The target is MafI family immunity protein from Kribbella amoyensis, and the binder is a nanobody; residues are counted straight along each chain.

Target sequence: MWWRKRTGSARTPGRVDKVGWDDLLGRLRAVVLDVEASLAPERVQTIWELIDVGEPGIALELLCANLDDLEIEISSSTFTAIKAAGLTMQVDPSYWEVLQVAER

Starting nanobody: QVQLVESGGGLVQAGGSLRLSCVVSGSISSTYLMGWYRQAPGKQRELVAAITHTGIEAYVDSVKGRFTISKDNAKKTVYLQMNSLKPEDTADYFCNLINIRKVSDDVWGQGTQVTVSS

This is the structural model for those sequences.
């Protein structure tokens, strides 16, 4: 309540219904769980907190930037989930287009 | 190069308040995350609060309702208002700046000690 009034300009993703939004957050959390062992614990903690406060877009940006910086190879299913989430949230595609993806 | 300078730490009685400041020198990217972390002796450094370039605030559960993070873009300063302080808040407090586009360029301050006596 407090931060909703205070931030006024915070964009609610009003084009995604509650079911679609909860599904997005669940899939994003699954992506984080899949790769968190490869990331620094402090970064993982920050990514989780951003998701929990309703900033999954910035959380995804931070996640992708860390995967790229550390040159982590991810599965094609994880990449597909990242891309789908990013498109839904209108994250700049350059964040995931650079990721290293394992072939099947 | 970007540098962070923390100030505002000190000794305070339980129930008291302190305000930490983190002044950024140098250029700040358009997409960033600033945060306060703390490290008590013998413990891992942990997130306390973070603020995005868009002004969205995040807090760990142990400080919700007691601490407030804020920023002043004109002064390039991030603050942590700490109220209702407890002895378990005793730690070194560090400011961190993450360039979201280039996380390898993240910056840490030198830390400021907060000691809460009972």

Every structure here, and every gain, loss or tie, is a computational estimate and not a lab measurement, so whether any of these designs really binds is unknown.

## Thr52 to Tyr

Honestly, the Thr52 to Tyr mutant looks like a large improvement in predicted binding, and it becomes the current lead. Position 52 sits in CDR2. In the starting design, Thr52 rests against target Ile58 and does little else. Tyr52 keeps that contact and adds a hydrogen bond to target Glu61. The likely reason is that tyrosine brings both an aromatic ring for the greasy neighbor and a polar group for the acidic one. The whole pose also shifts, and Ile100 in CDR3 picks up a contact with target Tyr95, so the new side chain may not account for everything.

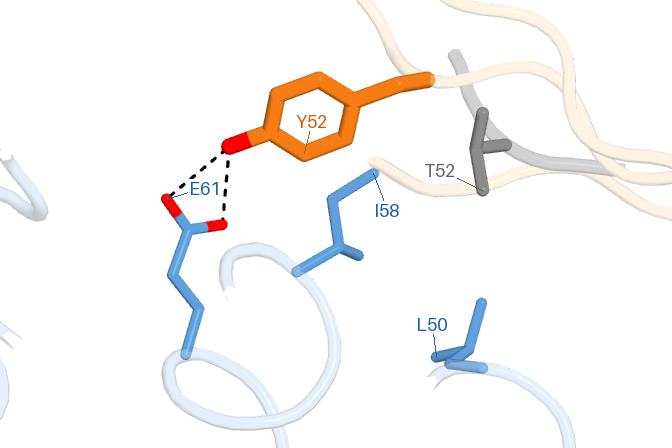
Thr52 to Tyr in close-up, with the old side chain in gray, the new one in orange, and target residues Leu50, Ile58 and Glu61 in blue. Here and below, any dashes link polar atoms that lie close in one sampled model; some don't hold up in repeat predictions, and the text doesn't count them.

## Thr31 to Ile

Flag on Thr31 to Ile: probable no-op for predicted affinity. The current lead stays as it is. Residue 31 is in CDR1, at the edge of the interface, where Thr31 makes only slight contact with target Tyr95. Ile31 does the same. Elsewhere the model loses the Tyr37 hydrogen bond to target Thr46, the Arg101 salt bridge with target Asp92 and the contact between Val103 and target Ala65, while Leu47 gains target Val53. Those losses would suggest a weaker binder, so the contacts don't really explain the tie. The side chain itself simply has little to work with here.

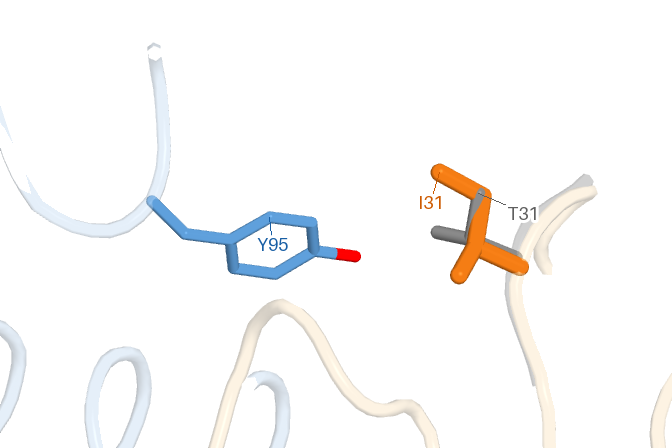
Thr31 to Ile in close-up, with target residue Tyr95.

## Leu33 to Arg

Against the target, the Leu33 to Arg form is predicted to perform far worse than the current lead, so it is dropped. Leu33 is a CDR1 residue that nestles against target Leu50 and Ile58, a greasy contact on both sides. Arg33 gives that up and comes only marginally near target Thr46. The pose moves too: the Tyr37 bond to Thr46, the Arg45 salt bridge with target Glu42 and the Leu47 contact with target Glu49 all disappear, though Tyr52 now touches Leu50. A plausible reading is that a charged side chain is a poor match for a greasy patch.

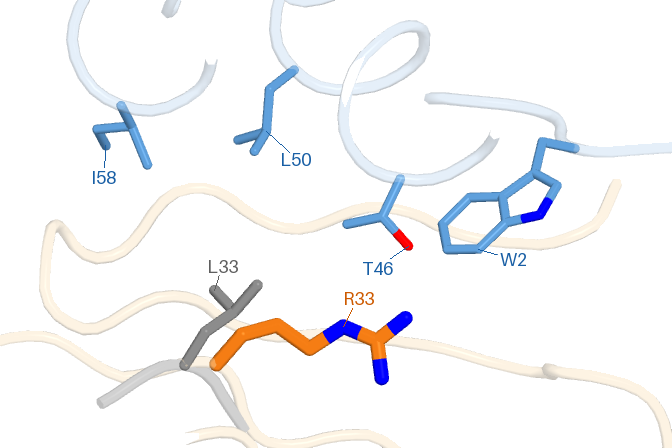
Leu33 to Arg in close-up, with target residues Trp2, Thr46, Leu50 and Ile58.

## Asn99 to Asp

The Asn99 to Asp variant is predicted to bind the target better, and it is the new current lead. This one is harder to explain. Position 99 is in CDR3, yet neither Asn99 nor Asp99 holds a steady contact with the target. The mutation swaps a neutral side chain for a negative one of similar size, and the visible changes are all elsewhere: Tyr37 trades its hydrogen bond to target Thr46 for one to target Glu49, Leu47 reaches target Val53, and the Arg45 salt bridge with target Glu42 is lost. That is a mixed ledger, and it doesn't show why the prediction improves.

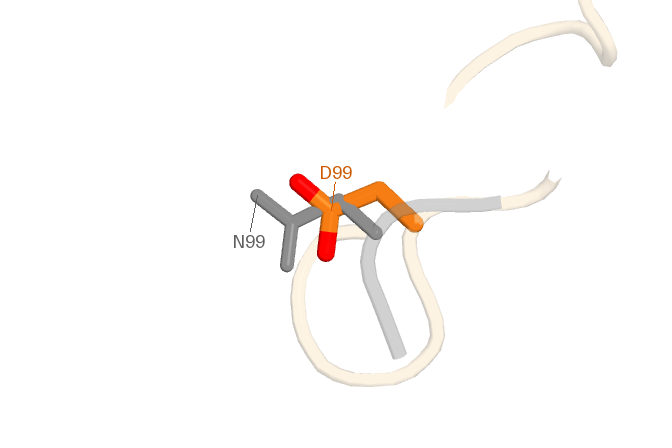
Asn99 to Asp in close-up, with no target residue close enough to be drawn.

## Leu33 to Phe

Leu33 to Phe is expected to weaken binding, and by a lot, so the current lead stands. In that lead, Leu33 sits against target Leu50. Phenylalanine is still greasy, so polarity isn't the obvious problem. The model gives no trustworthy placement for Phe33, which means its new contacts can't be read. Size is the reasonable suspect: the ring is bulkier than leucine's side chain and may not fit the same space.

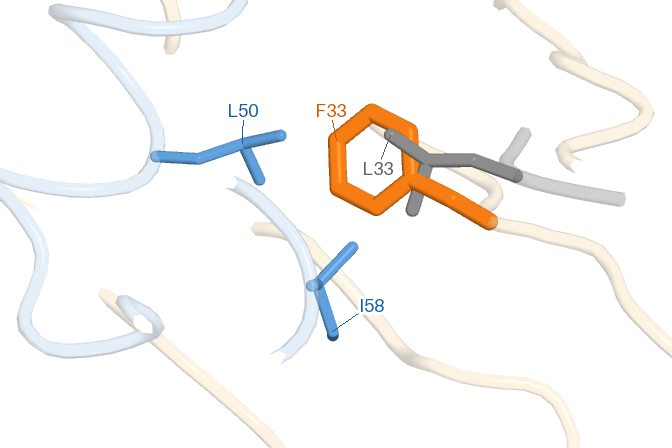
Leu33 to Phe in close-up, with target residues Leu50 and Ile58.

## Tyr52 to Ile

Honestly, the Tyr52 to Ile mutant looks like a big step backward in the predictions, and it isn't kept. Tyr52 touches target Ile58 and hydrogen-bonds to target Glu61. Isoleucine could in principle match the greasy half of that job, but it has no polar group to offer Glu61, which probably matters. The modelled position of Ile52 is too uncertain to say what it touches instead.

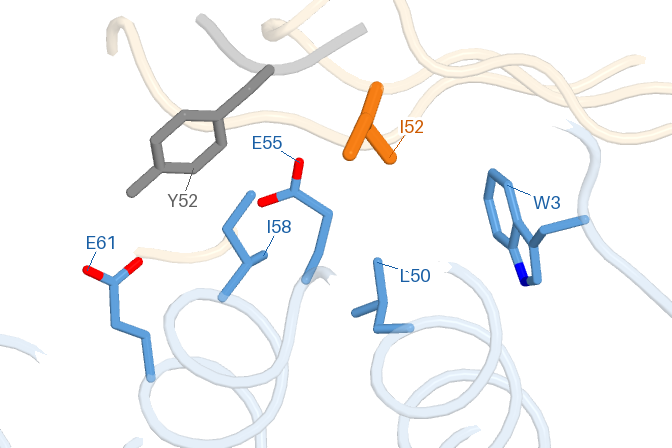
Tyr52 to Ile in close-up, with target residues Trp3, Leu50, Glu55, Ile58 and Glu61.

## Leu33 to Lys

Flag on Leu33 to Lys: large affinity loss predicted. The current lead is unchanged. Leu33 again starts out against target Leu50, and the mutation puts a positive charge there. No reliable pose comes out for Lys33, so there are no new contacts to compare. The inference is the same as for arginine at this position: a charge is costly beside a greasy leucine.

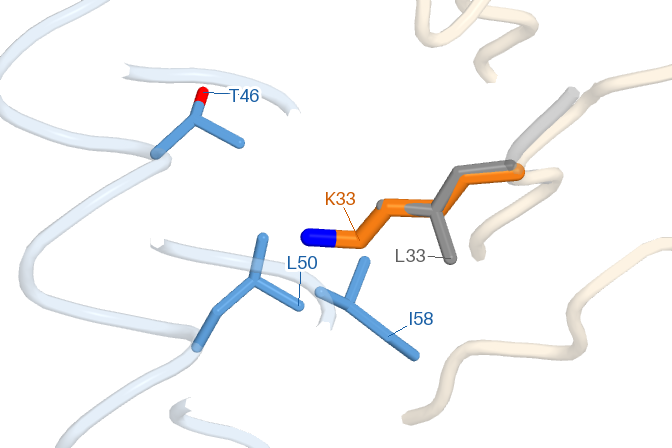
Leu33 to Lys in close-up, the variant laid onto the earlier design's pose, with target residues Thr46, Leu50 and Ile58.

## Thr31 to Ile with Leu33 to Val

Against the target, the Thr31 to Ile plus Leu33 to Val form is predicted to perform far worse than the current lead, which carries on. Both mutations are in CDR1. Before them, Thr31 grazes target Tyr95 and Leu33 packs against target Leu50; afterward, neither new residue can be placed with confidence. Ile31 alone was roughly neutral in an earlier background, so suspicion falls on Val33, which is greasy but smaller than leucine and may fill the space less well. The pair was tested together, though, so that stays a suspicion.

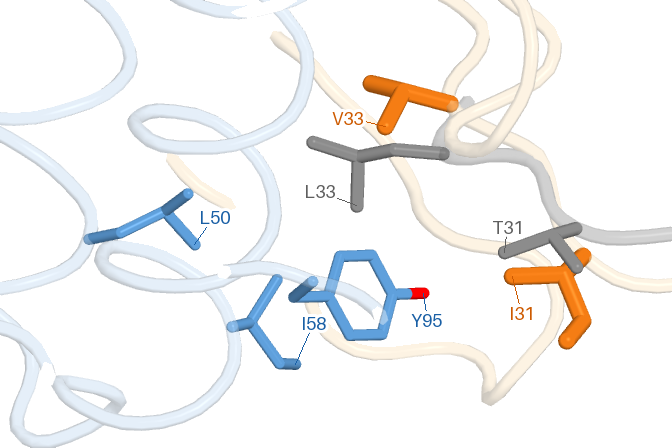
Thr31 to Ile and Leu33 to Val in close-up, with target residues Leu50, Ile58 and Tyr95.

## Tyr52 to Lys

The Tyr52 to Lys variant is predicted to bind the target about as well as the current lead, which keeps its place. Lys52 still touches target Ile58, and it replaces tyrosine's hydrogen bond to target Glu61 with a salt bridge. Ala58 in CDR2 loses its contact with target Val53. The likely reason for the tie is that lysine, like tyrosine, is long enough to cover Ile58 and still satisfy the acidic Glu61, by charge this time.

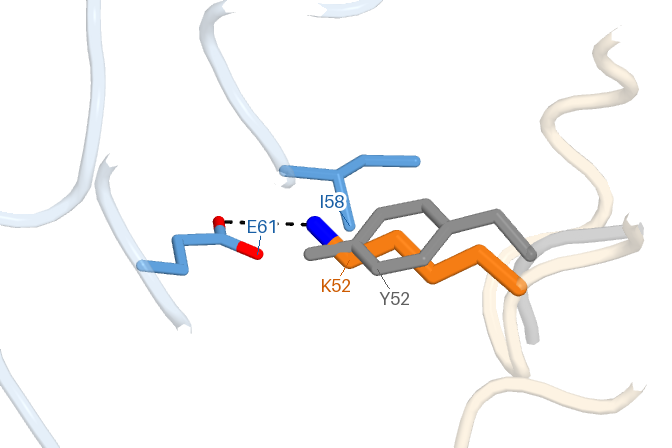
Tyr52 to Lys in close-up, with target residues Ile58 and Glu61.

## Tyr52 to Asn with Tyr59 to Trp

Tyr52 to Asn together with Tyr59 to Trp is expected to weaken binding heavily, so the current lead holds. Both residues are in CDR2. Asn52 keeps target Ile58 but loses the bond to target Glu61; it is polar, but shorter than tyrosine or lysine, which may be why. Tyr59 only skims target Val53, and Trp59 skims Val53 and target Lys5. The pose shifts as well, and with two mutations at once the blame can't be divided cleanly.

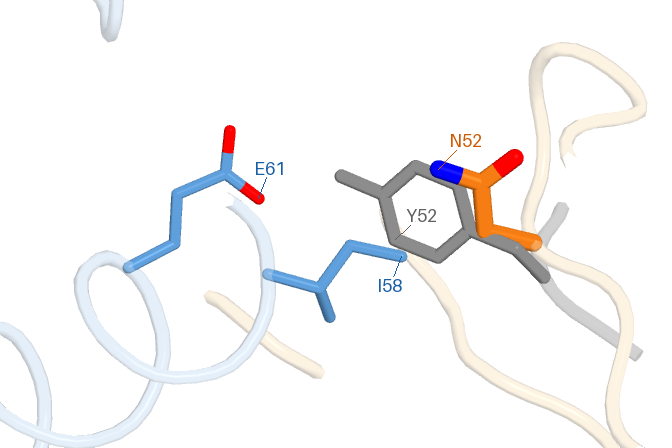
Tyr52 to Asn in close-up, with target residues Ile58 and Glu61.

## Ile100 to Arg

Honestly, the Ile100 to Arg mutant looks like a large step backward by prediction, and the current lead stays. Ile100 is in CDR3 and leans on target Glu61. On paper, a positive arginine near a negative glutamate sounds attractive. The model can't settle Arg100 into a dependable position, however, so no such pairing can be claimed. The contacts don't explain the loss; they only warn that opposite charge alone isn't enough.

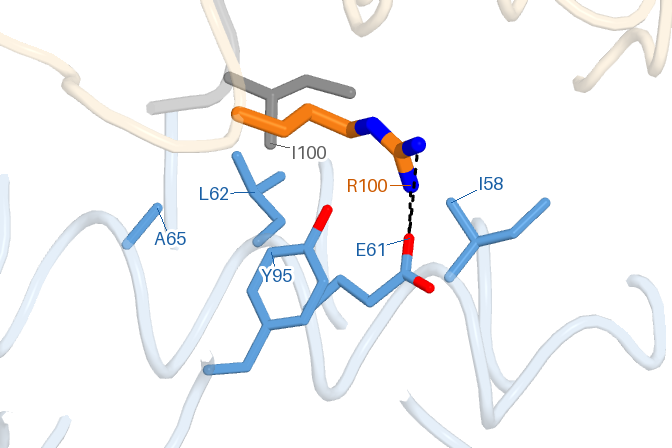
Ile100 to Arg in close-up, with target residues Glu61, Ile58, Leu62, Ala65 and Tyr95.

## Ile100 to Val with Val103 to Ala

Flag on Ile100 to Val plus Val103 to Ala: affinity gain predicted. The double mutant becomes the current lead. Both positions are in CDR3, and both side chains shrink. Val100 moves from target Glu61 to target Leu62, and its backbone hydrogen-bonds to target Asn66. Ala103 keeps target Asn66 and Asp69, adds Leu70, and gains a backbone hydrogen bond to Asp69. Lys102 also makes a backbone bond to target Arg43, and Ile56 now contacts target Glu55 and Ile58. Leu47 loses Val53 and Arg101 loses its bond to Ser94. Smaller side chains may let the loop sit closer, but the two mutations can't be credited separately.

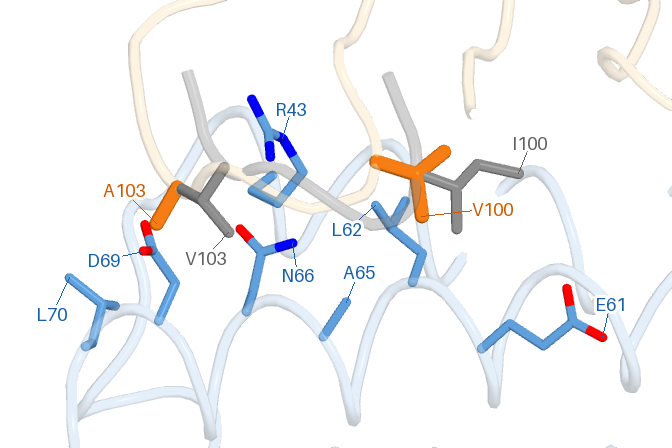
Ile100 to Val and Val103 to Ala in close-up, with target residues Arg43, Glu61, Leu62, Ala65, Asn66, Asp69 and Leu70.

## Tyr52 to Leu

Against the target, the Tyr52 to Leu form is predicted to perform far worse than the current lead, so it goes no further. Tyr52 now packs against both target Ile58 and Glu61, with its hydrogen bond to Glu61 intact. Leu52 keeps only Ile58. Nearby, Ile56 loses Glu55, Ala58 loses Val53 and Val100 loses Leu62. Leucine covers the greasy side but, lacking a polar group, probably leaves Glu61 unanswered.

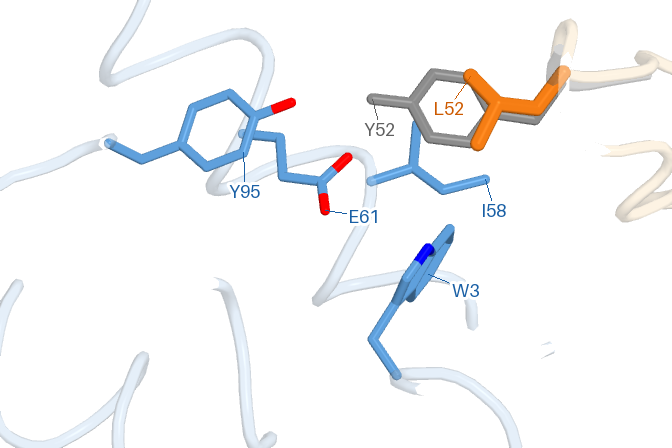
Tyr52 to Leu in close-up, with target residues Trp3, Ile58, Glu61 and Tyr95.

## Ala103 to Leu

The Ala103 to Leu variant is predicted to bind the target far worse, and the current lead remains. Leu103 keeps the backbone bond to target Asp69 and still touches Asp69 and Leu70, but it loses Asn66. The neighbors suffer more: the backbone bonds from Val100 to Asn66, and from Lys102 and Ser104 to Arg43, all vanish, while Arg101 gains bonds to Ser94 and Tyr95. Leucine is much larger than alanine, so it probably crowds the loop out of its backbone contacts.

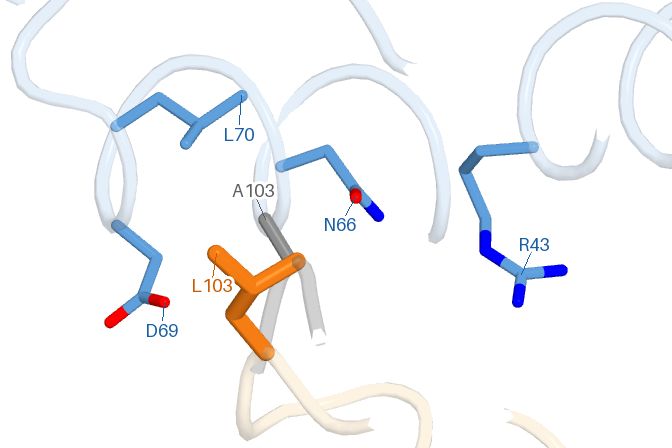
Ala103 to Leu in close-up, with target residues Arg43, Asn66, Asp69 and Leu70.

## Ile98 to Glu with Arg101 to Tyr

Ile98 to Glu combined with Arg101 to Tyr is expected to weaken binding substantially, leaving the current lead in place. In this CDR3 pair, Ile98 packs on target Arg43 and Thr46, and Arg101 on target Tyr95. Glu98 might have been expected to like Arg43, but neither new side chain gets a dependable pose. The contacts therefore don't explain the loss, or say which mutation matters more.

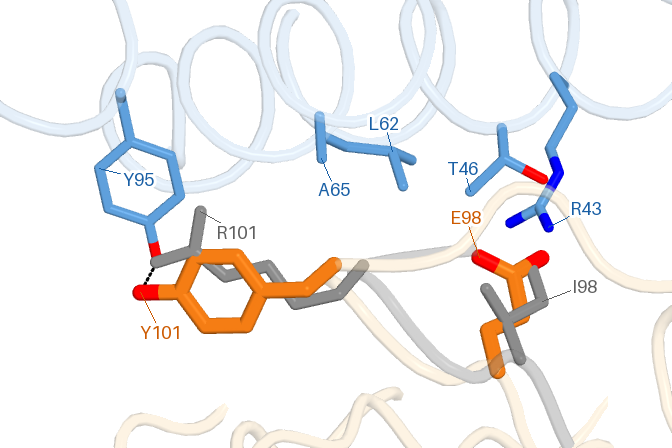
Ile98 to Glu and Arg101 to Tyr in close-up, with target residues Arg43, Thr46, Leu62, Ala65 and Tyr95.

## Tyr52 to Ser with Glu57 to Asp

Honestly, the Tyr52 to Ser plus Glu57 to Asp mutant looks like a major step backward in predicted binding, and it isn't carried forward. Ser52 has only a trace of contact with target Ile58 and none with Glu61. Glu57, also in CDR2, goes from grazing target Glu55 to grazing Glu55 and Arg4. Leu33, Leu47 and Ala58 pick up contacts, but Ile56 loses Glu55, and the backbone bonds of Val100 and Lys102 go. Serine is probably too small for this spot, though the pair doesn't isolate it.

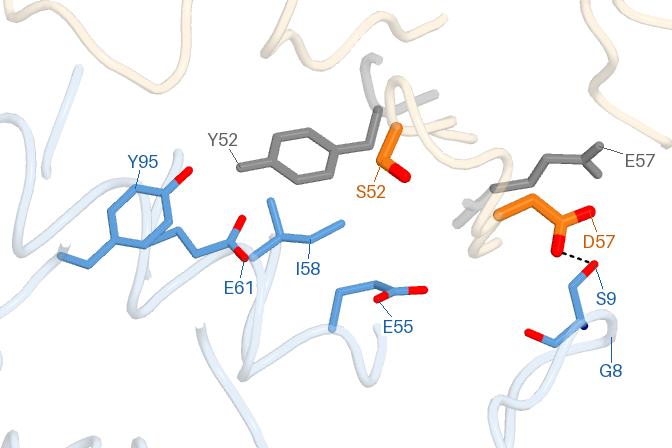
Tyr52 to Ser and Glu57 to Asp in close-up, with target residues Gly8, Ser9, Glu55, Ile58, Glu61 and Tyr95.

## Tyr52 to Ser

Flag on Tyr52 to Ser: large affinity loss predicted, so the current lead stays. Here serine is on its own, and it is enough to produce a large drop without any change at Glu57. Ser52 again barely meets target Ile58 and misses Glu61. Leu33 gains Ile58 and Val100 gains Glu61, but the backbone bonds from Val100 to Asn66 and Lys102 to Arg43 are lost. Serine is polar, so its short length is the likelier shortcoming.

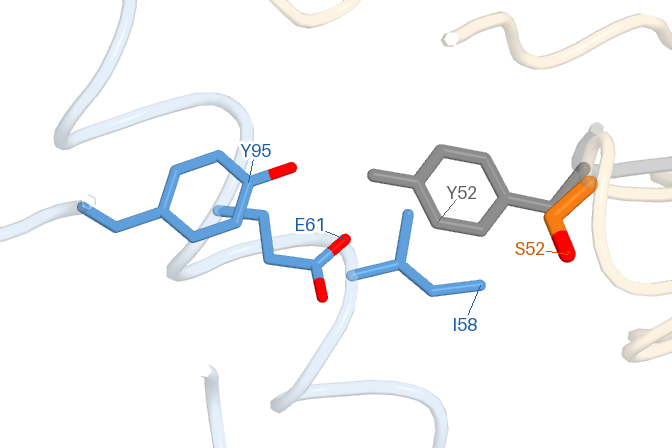
Tyr52 to Ser in close-up, with target residues Ile58, Glu61 and Tyr95.

## Lys102 to Tyr

Against the target, the Lys102 to Tyr form is predicted to perform worse than the current lead, which is retained. Lys102, in CDR3, contributes a backbone hydrogen bond to target Arg43. Tyr102 keeps that bond and even adds packing on target Asp69. The cost shows up next door, where Val100 loses its backbone bond to Asn66 and Arg101 its contact with Tyr95. Perhaps the bulky ring disturbs its neighbors.

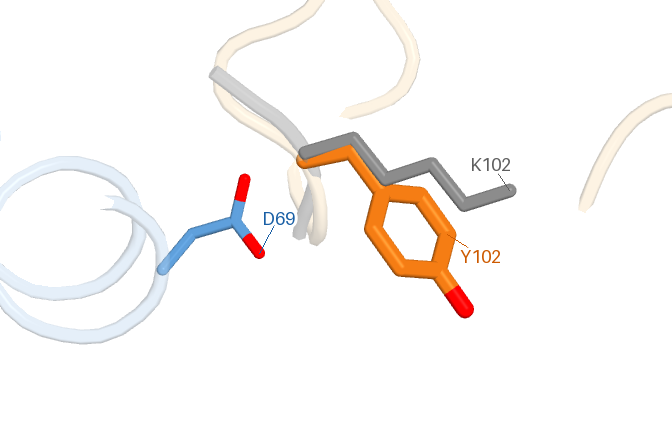
Lys102 to Tyr in close-up, with target residue Asp69.

## Ile56 to Lys

The Ile56 to Lys variant is predicted to bind the target about as well as the current lead, so nothing changes. Ile56, in CDR2, packs on target Glu55 and Ile58. Lys56 keeps both and adds a salt bridge with Glu55. The extra charge pairing may simply be offset by the loss of a greasier side chain.

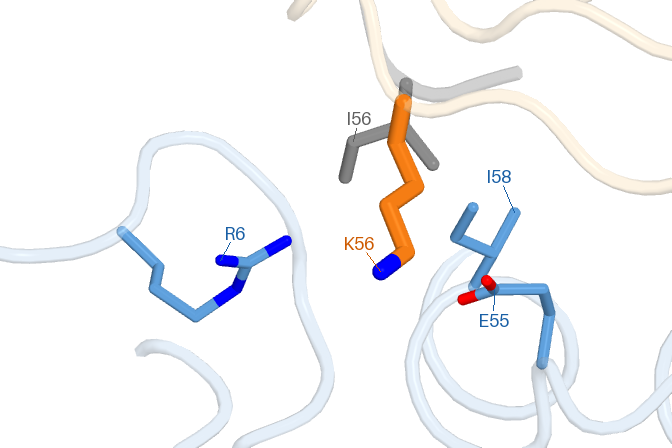
Ile56 to Lys in close-up, with target residues Arg6, Glu55 and Ile58.

## Where it ends up

The best design overall carries Thr52 to Tyr, Asn99 to Asp, Ile100 to Val and Val103 to Ala, and is predicted to bind far better than the start.

Final nanobody: QVQLVESGGGLVQAGGSLRLSCVVSGSISSTYLMGWYRQAPGKQRELVAAIYHTGIEAYVDSVKGRFTISKDNAKKTVYLQMNSLKPEDTADYFCNLIDVRKASDDVWGQGTQVTVSS

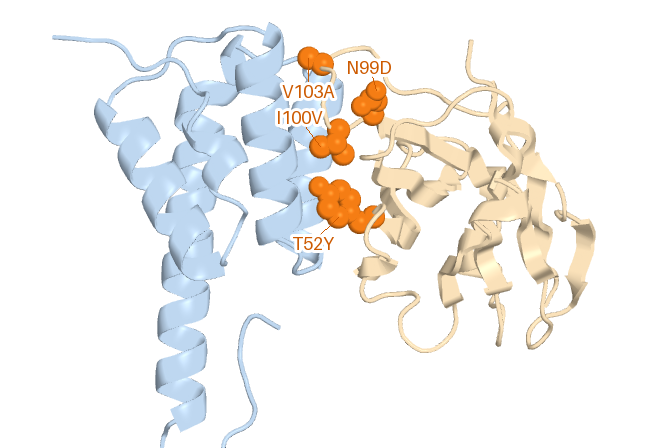
The whole final complex, with the target in pale blue, the binder in pale orange, and the side chains that differ from the start as orange spheres.

## What this target wants from a binder

The predictions favor a long side chain at position 52 that can cover target Ile58 and also pair with Glu61. Tyrosine and lysine both manage it; leucine and isoleucine lack the polar group, and serine falls short. Asparagine fits that pattern, though it was tested alongside another mutation.

At 33, keep leucine against Leu50. Arginine, lysine and phenylalanine all look costly, and valine probably does too.

In CDR3, the predictions favor a compact loop whose backbone bonds to Arg43, Asn66 and Asp69. Alanine at 103 suits this and leucine does not. Valine at 100 looks good, but only as part of a pair, and arginine there is disfavored. Avoid tyrosine at 102, and be wary of changing Ile98 and Arg101 together.

Positions 31 and 56 look tolerant of the single changes tried. Aspartate at 99 is favored for reasons the contacts don't reveal. The broader caution is that an attractive charge pairing on paper, as with arginine at 100, doesn't guarantee a better prediction.